# A nanobody against an archaeal lactoylglutathione lyase

The surface that this nanobody covers on its target, an archaeal lactoylglutathione lyase, combines two kinds of chemistry. Loops and a helix near the C-terminus present hydrophobic side chains, while the N-terminal strand carries aromatic rings followed by a run of glutamates. The binder meets this surface with its three variable loops, the CDRs, and part of its framework.

Target sequence: MYFEEEDLDSFLKKLKEMNSIEYVHELKEQPWGQRVIRFYDPDMHIIEVGEPMESVVKRLLSEGLPVEETSKRTLMPEEFVRQFL

Starting nanobody: EVQLVESGGGLVQPGGSLRLSCAASGVTSGVLLVGWFRQAPGKGREFVATHRDSGPSSRTNYADSVKGRFTISRDNAGNSVYLQMNSLRAEDTAVYYCLFFARIPSNPDAVGAYWGQGTQVTVSS

Backbone model:
């Protein structure tokens, strides 16, 4: 099951405080800039939580990446990226 | 192989309505975002609307020029995306393209941006 969290860092901090969570992998940044984490629910179903692509674009722009480079990294159109300047 | 086909364009008078459809094939459960973009003659492509569905919640974004007039939606199976366009104006005249941003079916560690061929919308009295 897939969910989105705008503030993935805060979400991960809360998960780690629970101490009972079994993770599939550590926090992972995908080649397209999306950070994701996968862990098991109590029934051993895999839960995936990822950043919304709007949040990825905002983060890359705030780090100083220009529109063209942000578009290339994320594969999002430049006109979409410009919405977040 | 992913294919997107837009339909529903046409000629309409100012103040009229149209509903655009985008049917996707070859797309799996890895869709991260869908949207609509448009290109008027002699202009660059511009953002119109996007939609994401993350289980029990969804989020839409609209260009300021279409807020309150256009509505993006997605069917229950997630293979079709719609754009309901109301109160159409001459400046809405453009070719409308749908976008699916999705994980590649053969490689979920990669994504693709998939575009349709476009459907013409003409708003003229």
């Amino acid at each position: 099951m897939y969910f989105e969290e705008e503030d993935l860092d805060s979400f991960l901090k809360k998960l780690k405080e629970m101490n009972s969570i079994e993770y599939v992998h550590e926090l992972k940044e995908q080649p397209w800039g999306q950070r994701v984490i996968r862990f098991y629910d109590p029934d051993m179903h895999i839960i995936e939580v990822g950043e919304p692509m709007e949040s990825v674009v905002k983060r890359l722009l705030s780090e100083g990446l220009p529109v063209e480079e942000t578009s290339k990294r994320t594969l999002m159109p430049e006109e979409f990226v410009r919405q977040f300047l | 192989e992913v294919q997107l086909v837009e339909s529903g364009g046409g000629l309409v008078q100012p103040g009229g309505s149209l509903r655009l459809s985008c049917a996707a094939s070859g797309v799996t459960s890895g869709v991260l975002l869908v949207g609509w973009f448009r290109q008027a003659p002699g202009k660059g492509r511009e953002f119109v609307a996007t939609h994401r569905d993350s289980g029990p919640s969804s989020r839409t974004n609209y260009a300021d020029s279409v807020k309150g007039r256009f509505t993006i939606s997605r069917d229950n199976a997630g293979n079709s995306v719609y754009l309901q366009m109301n109160s159409l104006r001459a400046e809405d005249t453009a070719v409308y393209y749908c976008l699916f941003f999705a994980r590649i079916p053969s490689n979920p560690d990669a994504v693709g941006a998939y575009w349709g061929q476009g459907t013409q919308v003409t708003v003229s009295s």

All structures and binding outcomes here are computed predictions, not laboratory measurements. Residues are numbered sequentially along each chain, not by an antibody scheme. Each variant is built on and compared with the parent sequence, meaning the best design so far.

## F101W

The binder's F101, in CDR3, rests against target residues M53, L75 and M76. With tryptophan in its place, predicted binding is weaker, and phenylalanine stays. The indole keeps those neighbors, reaches the target's W32 and forms a hydrogen bond to the backbone of T74. These added contacts do not explain the loss, though the larger ring may fit less comfortably.

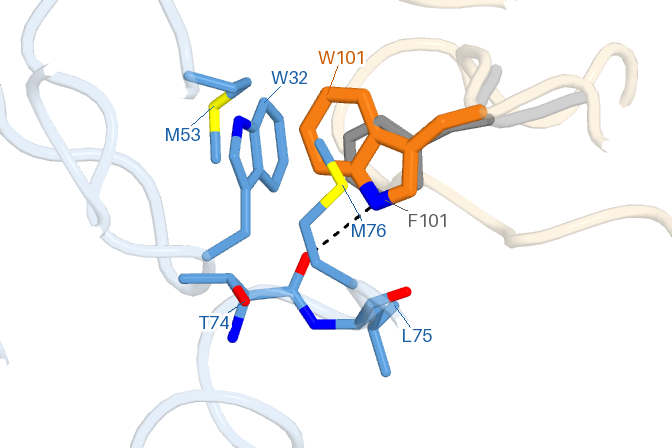
F101W is shown with the old side chain in gray, the new one in orange, and target residues W32, M53, T74, L75 and M76 in blue. The close-ups each come from a single predicted structure, whose polar contacts are dashed; the description keeps to bonds found in a majority of the models.

## L33Y

Tyrosine replaces L33 of CDR1, which lies against the target's M76 and F80. Predicted binding is much weaker, and the mutation is dropped. The variant cannot be placed reliably on the target, so its contacts are unknown. A bulky ring with a polar tip may be hard to accommodate in this hydrophobic spot.

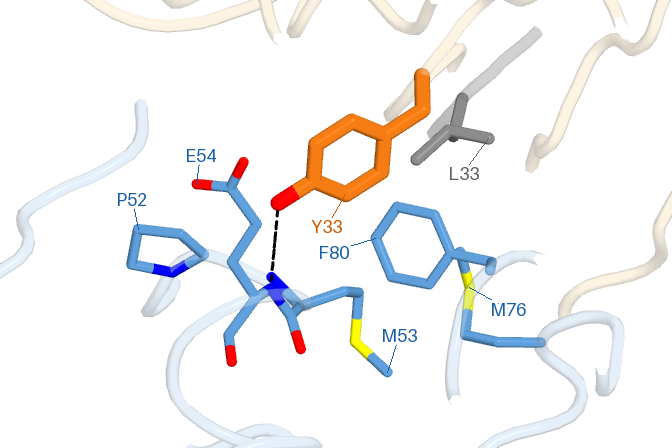
L33Y is shown beside target residues P52, M53, E54, M76 and F80.

## R52H

The binder's R52, in CDR2, lies along the target's P52 and forms salt bridges with its E4 and E54. Changing it to histidine greatly reduces predicted binding, so arginine is retained. No dependable binding geometry emerges. Histidine is shorter and mostly uncharged, and probably cannot bridge the glutamates as arginine does.

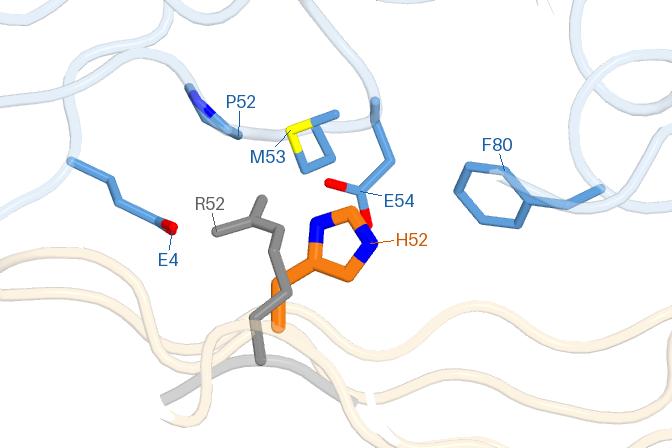
R52H is laid onto the parent's pose, with target residues E4, P52, M53, E54 and F80.

## G55A+V111A

Alanine replaces both G55 of CDR2, which grazes the target's Y2, and V111 of CDR3, which contacts the target's W32 and L75. Predicted binding is improved, and this variant becomes the parent sequence.

A55 now meets the target's F3, while A111 keeps W32 and gives up L75. Elsewhere, the binder's L32 and R103 gain contact with W32, and its D109 forms a salt bridge with the target's K28. Alanine may stiffen CDR2, or a smaller side chain may let CDR3 settle closer, but neither mutation can be credited separately.

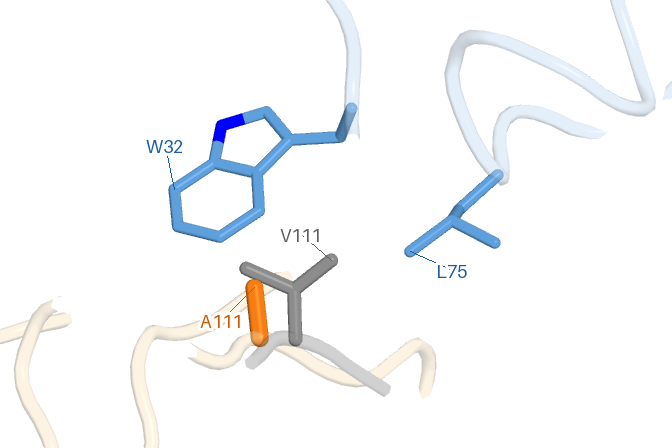
V111A is shown with target residues W32 and L75.

## S54A

S54 of CDR2, which sits against the target's E4, becomes alanine. Predicted binding is essentially unchanged, and the parent sequence stands. A54 touches the target's Y2 as well as E4, and the binder's A55 gains a backbone-to-backbone hydrogen bond with E4. The serine hydroxyl appears dispensable, and the new contacts bring no evident benefit.

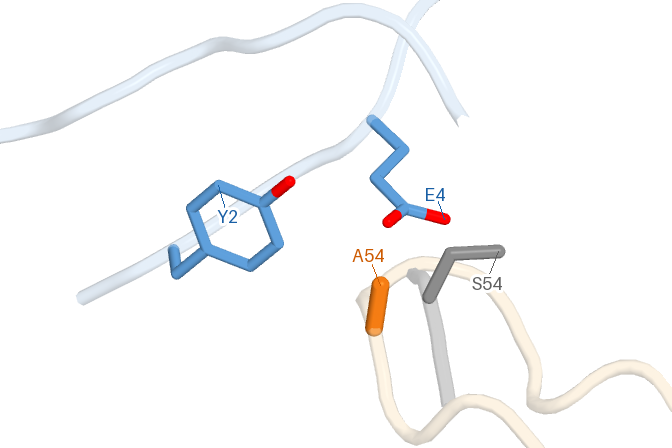
S54A is shown with target residues Y2 and E4.

## F101Y

This mutation adds a hydroxyl to the binder's F101, now surrounded by the target's W32, M53, L75 and M76. The result is far weaker predicted binding, and the variant is set aside. Its placement on the target is uncertain. A plausible cause is the cost of burying a hydroxyl among nonpolar side chains without a good hydrogen-bonding partner.

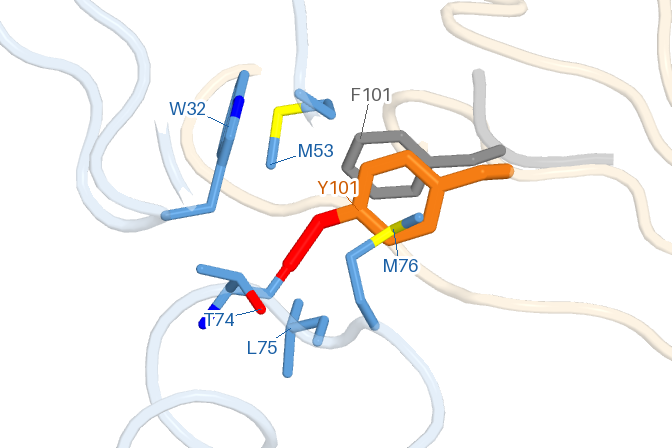
F101Y is shown among target residues W32, M53, T74, L75 and M76.

## F101V+R103K

In CDR3, valine replaces F101 in its hydrophobic cluster and lysine replaces R103. That arginine leans on the target's W32 and pairs with its E48, close to the like charge of its R38. Predicted binding is sharply reduced, and neither mutation is kept.

V101 holds L75 and M76 but loses W32 and M53, while K103 retains W32 without the salt bridge. The binder's F37 and F47 also leave the target's F80, and its R52 fits less closely against E4. The whole interface seems to loosen, and either mutation could be responsible.

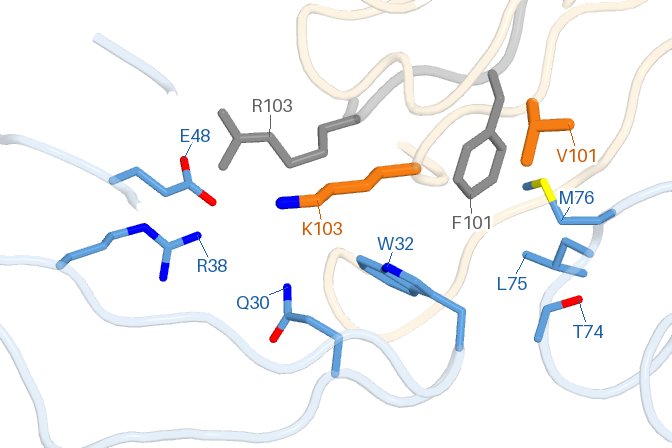
F101V+R103K is shown with target residues Q30, W32, R38, E48, T74, L75 and M76.

## D109R+A110H

D109 of CDR3 forms a salt bridge with the target's K28 and a hydrogen bond with its Q30, while the adjacent A110 only brushes the target's W32. When they become arginine and histidine, predicted binding is much weaker, and both are discarded. The modelled complex is too uncertain to assign contacts. Charge reversal beside K28 is a likely cause, although crowding by histidine could contribute.

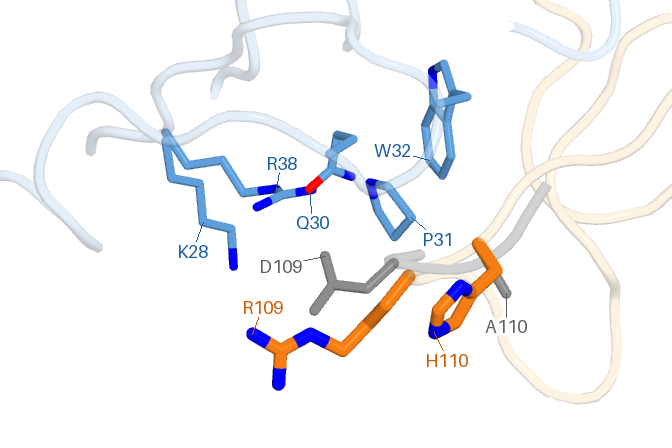
D109R+A110H is shown with target residues K28, Q30, P31, W32 and R38.

## T50I

Isoleucine takes the place of T50 in CDR2, a neighbor of the target's F80. Predicted binding is greatly reduced, so threonine remains. I50 still touches F80 and also reaches the target's E54. The larger nonpolar group may crowd this glutamate, which is a partner of the binder's R52, but no lost contact accounts for the drop.

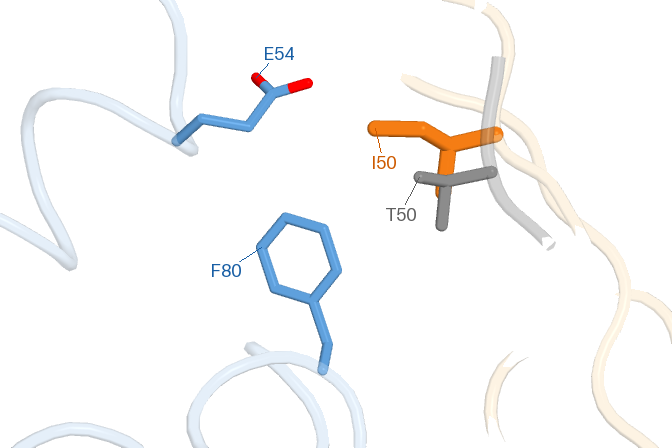
T50I is shown with target residues E54 and F80.

## F101M

Methionine replaces the binder's F101 amid the target's W32, M53, L75 and M76. This makes predicted binding far weaker, and the parent sequence is retained. No trustworthy arrangement of the complex is found. Hydrophobicity alone seems insufficient here, as a flexible chain may not reproduce the fit of a flat, rigid ring.

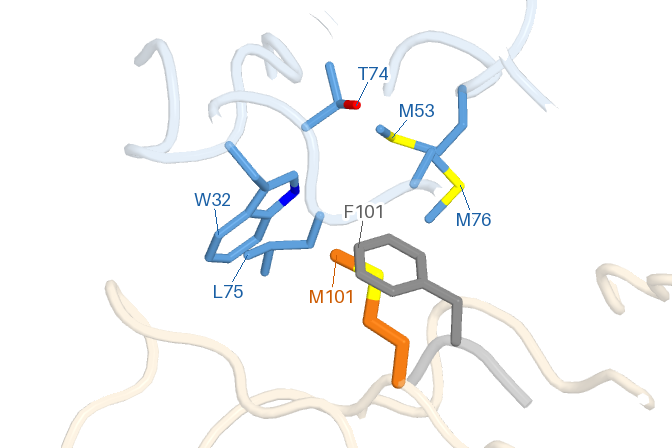
F101M is shown among target residues W32, M53, T74, L75 and M76.

## S54K

Lysine replaces the binder's S54, next to the target's E4. Predicted binding is stronger, and S54K joins G55A+V111A in the parent sequence.

K54 lies against the target's Y2 and E4, and the binder's A55 makes a backbone hydrogen bond with E4. The binder's R52 gains a salt bridge with E6 and stays paired with E4, though less closely packed, while its L32 leaves the target's W32. Since S54A gives the same Y2 contact and backbone bond without benefit, the gain more likely reflects positive charge near the acidic strand or the new R52 pairing. K54 itself forms no salt bridge.

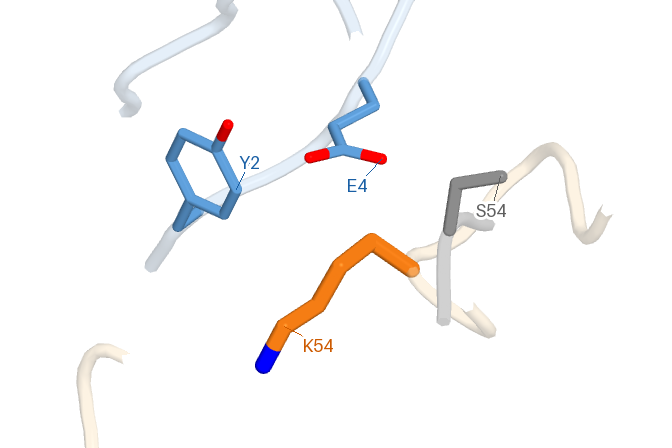
S54K is shown with target residues Y2 and E4.

## P56F

P56 of CDR2, which skims the target's F3, E4 and E5, becomes phenylalanine. Predicted binding is reduced, and proline stays. The new ring rests on F3, but the backbone hydrogen bond between the binder's A55 and E4 disappears. Proline may hold the loop in a shape that suits the target strand.

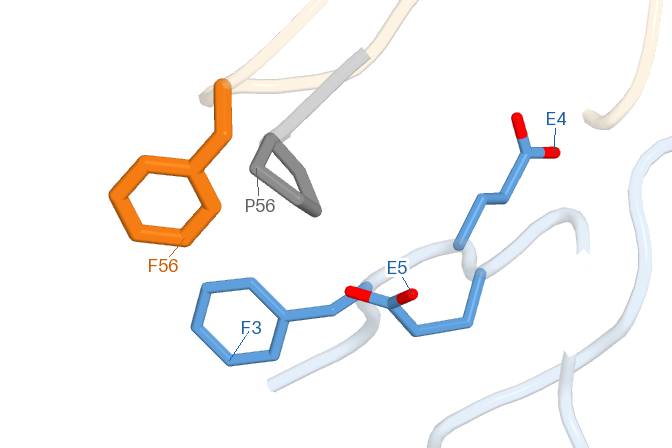
P56F is shown with target residues F3, E4 and E5.

## G112A

Alanine replaces G112 of CDR3, which makes only glancing contact with the target's L75. Predicted binding stays about the same, and the mutation is not adopted. A112 touches L75 just as lightly, suggesting room for a methyl group but little for it to do.

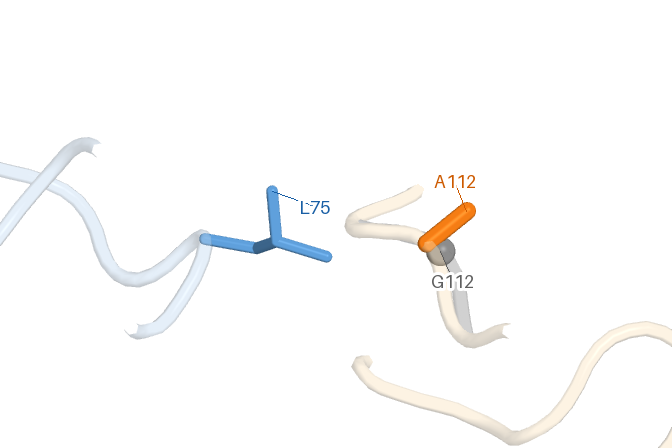
G112A is shown beside target residue L75.

## K54A+G112A

Alanines replace the binder's K54, which contacts the target's Y2 and E4, and its G112, at the fringe of the target's L75. The pair gives weaker predicted binding and is not carried forward. A54 keeps E4 but loses Y2, A112 remains marginal, and the binder's L32 regains the target's W32. Because G112A alone is neutral, removing the lysine is the likelier cause.

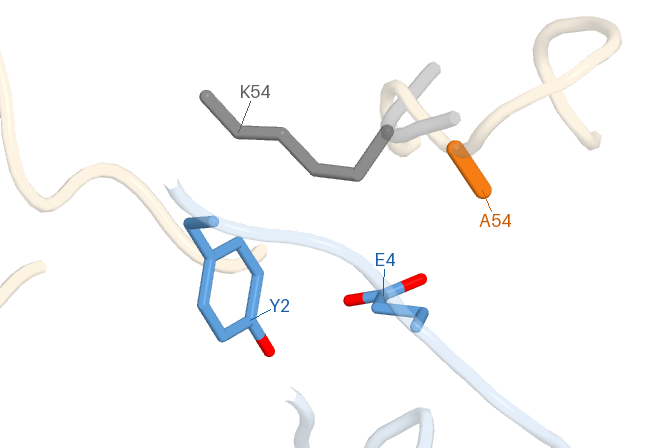
K54A is shown with target residues Y2 and E4.

## R52K+R103V

Lysine replaces the binder's R52, now paired with the target's E4, E6 and E54. Valine replaces its R103, which pairs with the target's E48 and lies against Y2 and W32. Predicted binding is much reduced, so both arginines stay. The variant has no well-defined position on the target. Valine cannot form a salt bridge, and lysine lacks arginine's broad hydrogen-bonding head, so either change may matter.

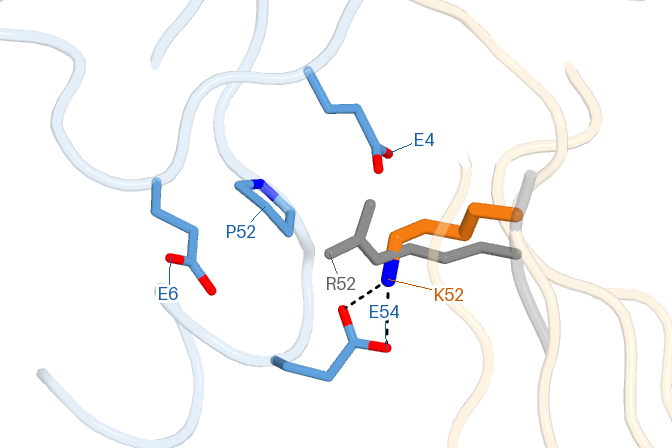
R52K is shown with target residues E4, E6, P52 and E54.

## G30N

G30 of CDR1 has no consistent contact with the target. Changing it to asparagine leaves predicted binding about level, and the parent sequence stands. N30 likewise finds no lasting partner, which probably explains the tolerance. Elsewhere, the binder's P56 gains contact with the target's E5, and its F47 loses the target's F80.

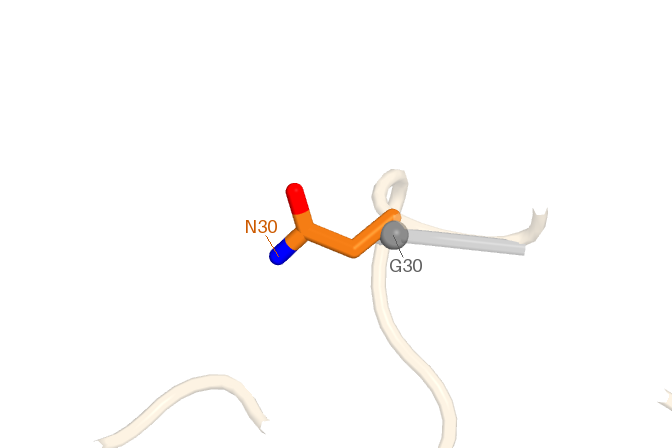
G30N is shown with no target residue near enough to draw.

## L32N

Asparagine replaces L32 of CDR1, which rests against the target's Y2. Predicted binding is far weaker, and leucine is kept. N32 still touches Y2, while the binder's D109 gains a salt bridge with the target's R38 and its A113 meets the target's L75. The contacts do not explain the loss, but a polar amide may be costly to bury where leucine sat.

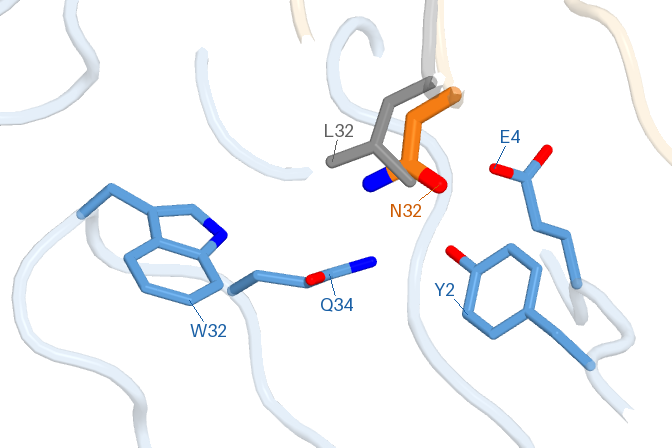
L32N is shown with target residues Y2, E4, W32 and Q34.

## The final design: S54K+G55A+V111A

The best design overall has this sequence: EVQLVESGGGLVQPGGSLRLSCAASGVTSGVLLVGWFRQAPGKGREFVATHRDKAPSSRTNYADSVKGRFTISRDNAGNSVYLQMNSLRAEDTAVYYCLFFARIPSNPDAAGAYWGQGTQVTVSS

Its predicted binding is much stronger than that of the starting nanobody, although the interface is modelled with only moderate confidence.

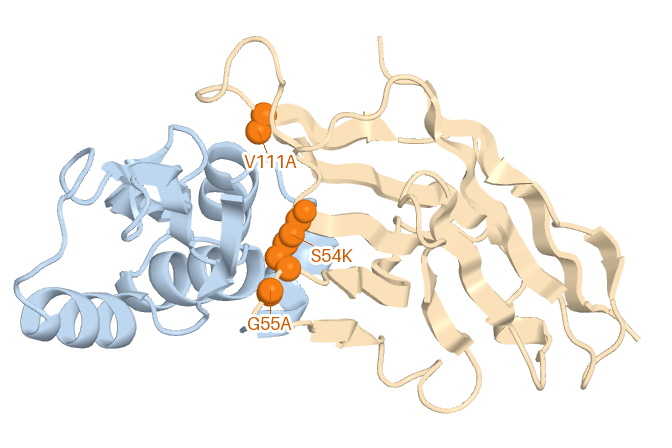
The final complex is shown with the target in pale blue, the binder in pale orange, and the side chains of S54K+G55A+V111A as orange spheres.

## What this target wants from a binder

On the hydrophobic patch, the predictions favor closely fitted side chains. Phenylalanine at binder position 101 suits the target's W32, M53, L75 and M76 better than tryptophan, tyrosine or methionine. The target's F80 is best met by leucine at 33 and threonine at 50, and its Y2 by leucine at 32. The binder's F37, R45, F47, L99 and W115 cover the area around the target's P77, E79 and F80, but remain untested.

Toward the glutamates, the predictions favor positive charge in CDR2: arginine at 52 to bridge the target's E4, E6 and E54, and lysine at 54, with proline retained at 56. In CDR3, they favor R103 opposite the target's E48 and D109 opposite its K28. These last preferences, like those for alanine at 55 and 111, rest on paired mutations.

The changes to avoid are extra bulk at 33, 50 and 101, polar groups on hydrophobic contacts, and disruption of the charge pairs. An added contact is not enough in itself, since several variants gain one while predicted binding weakens.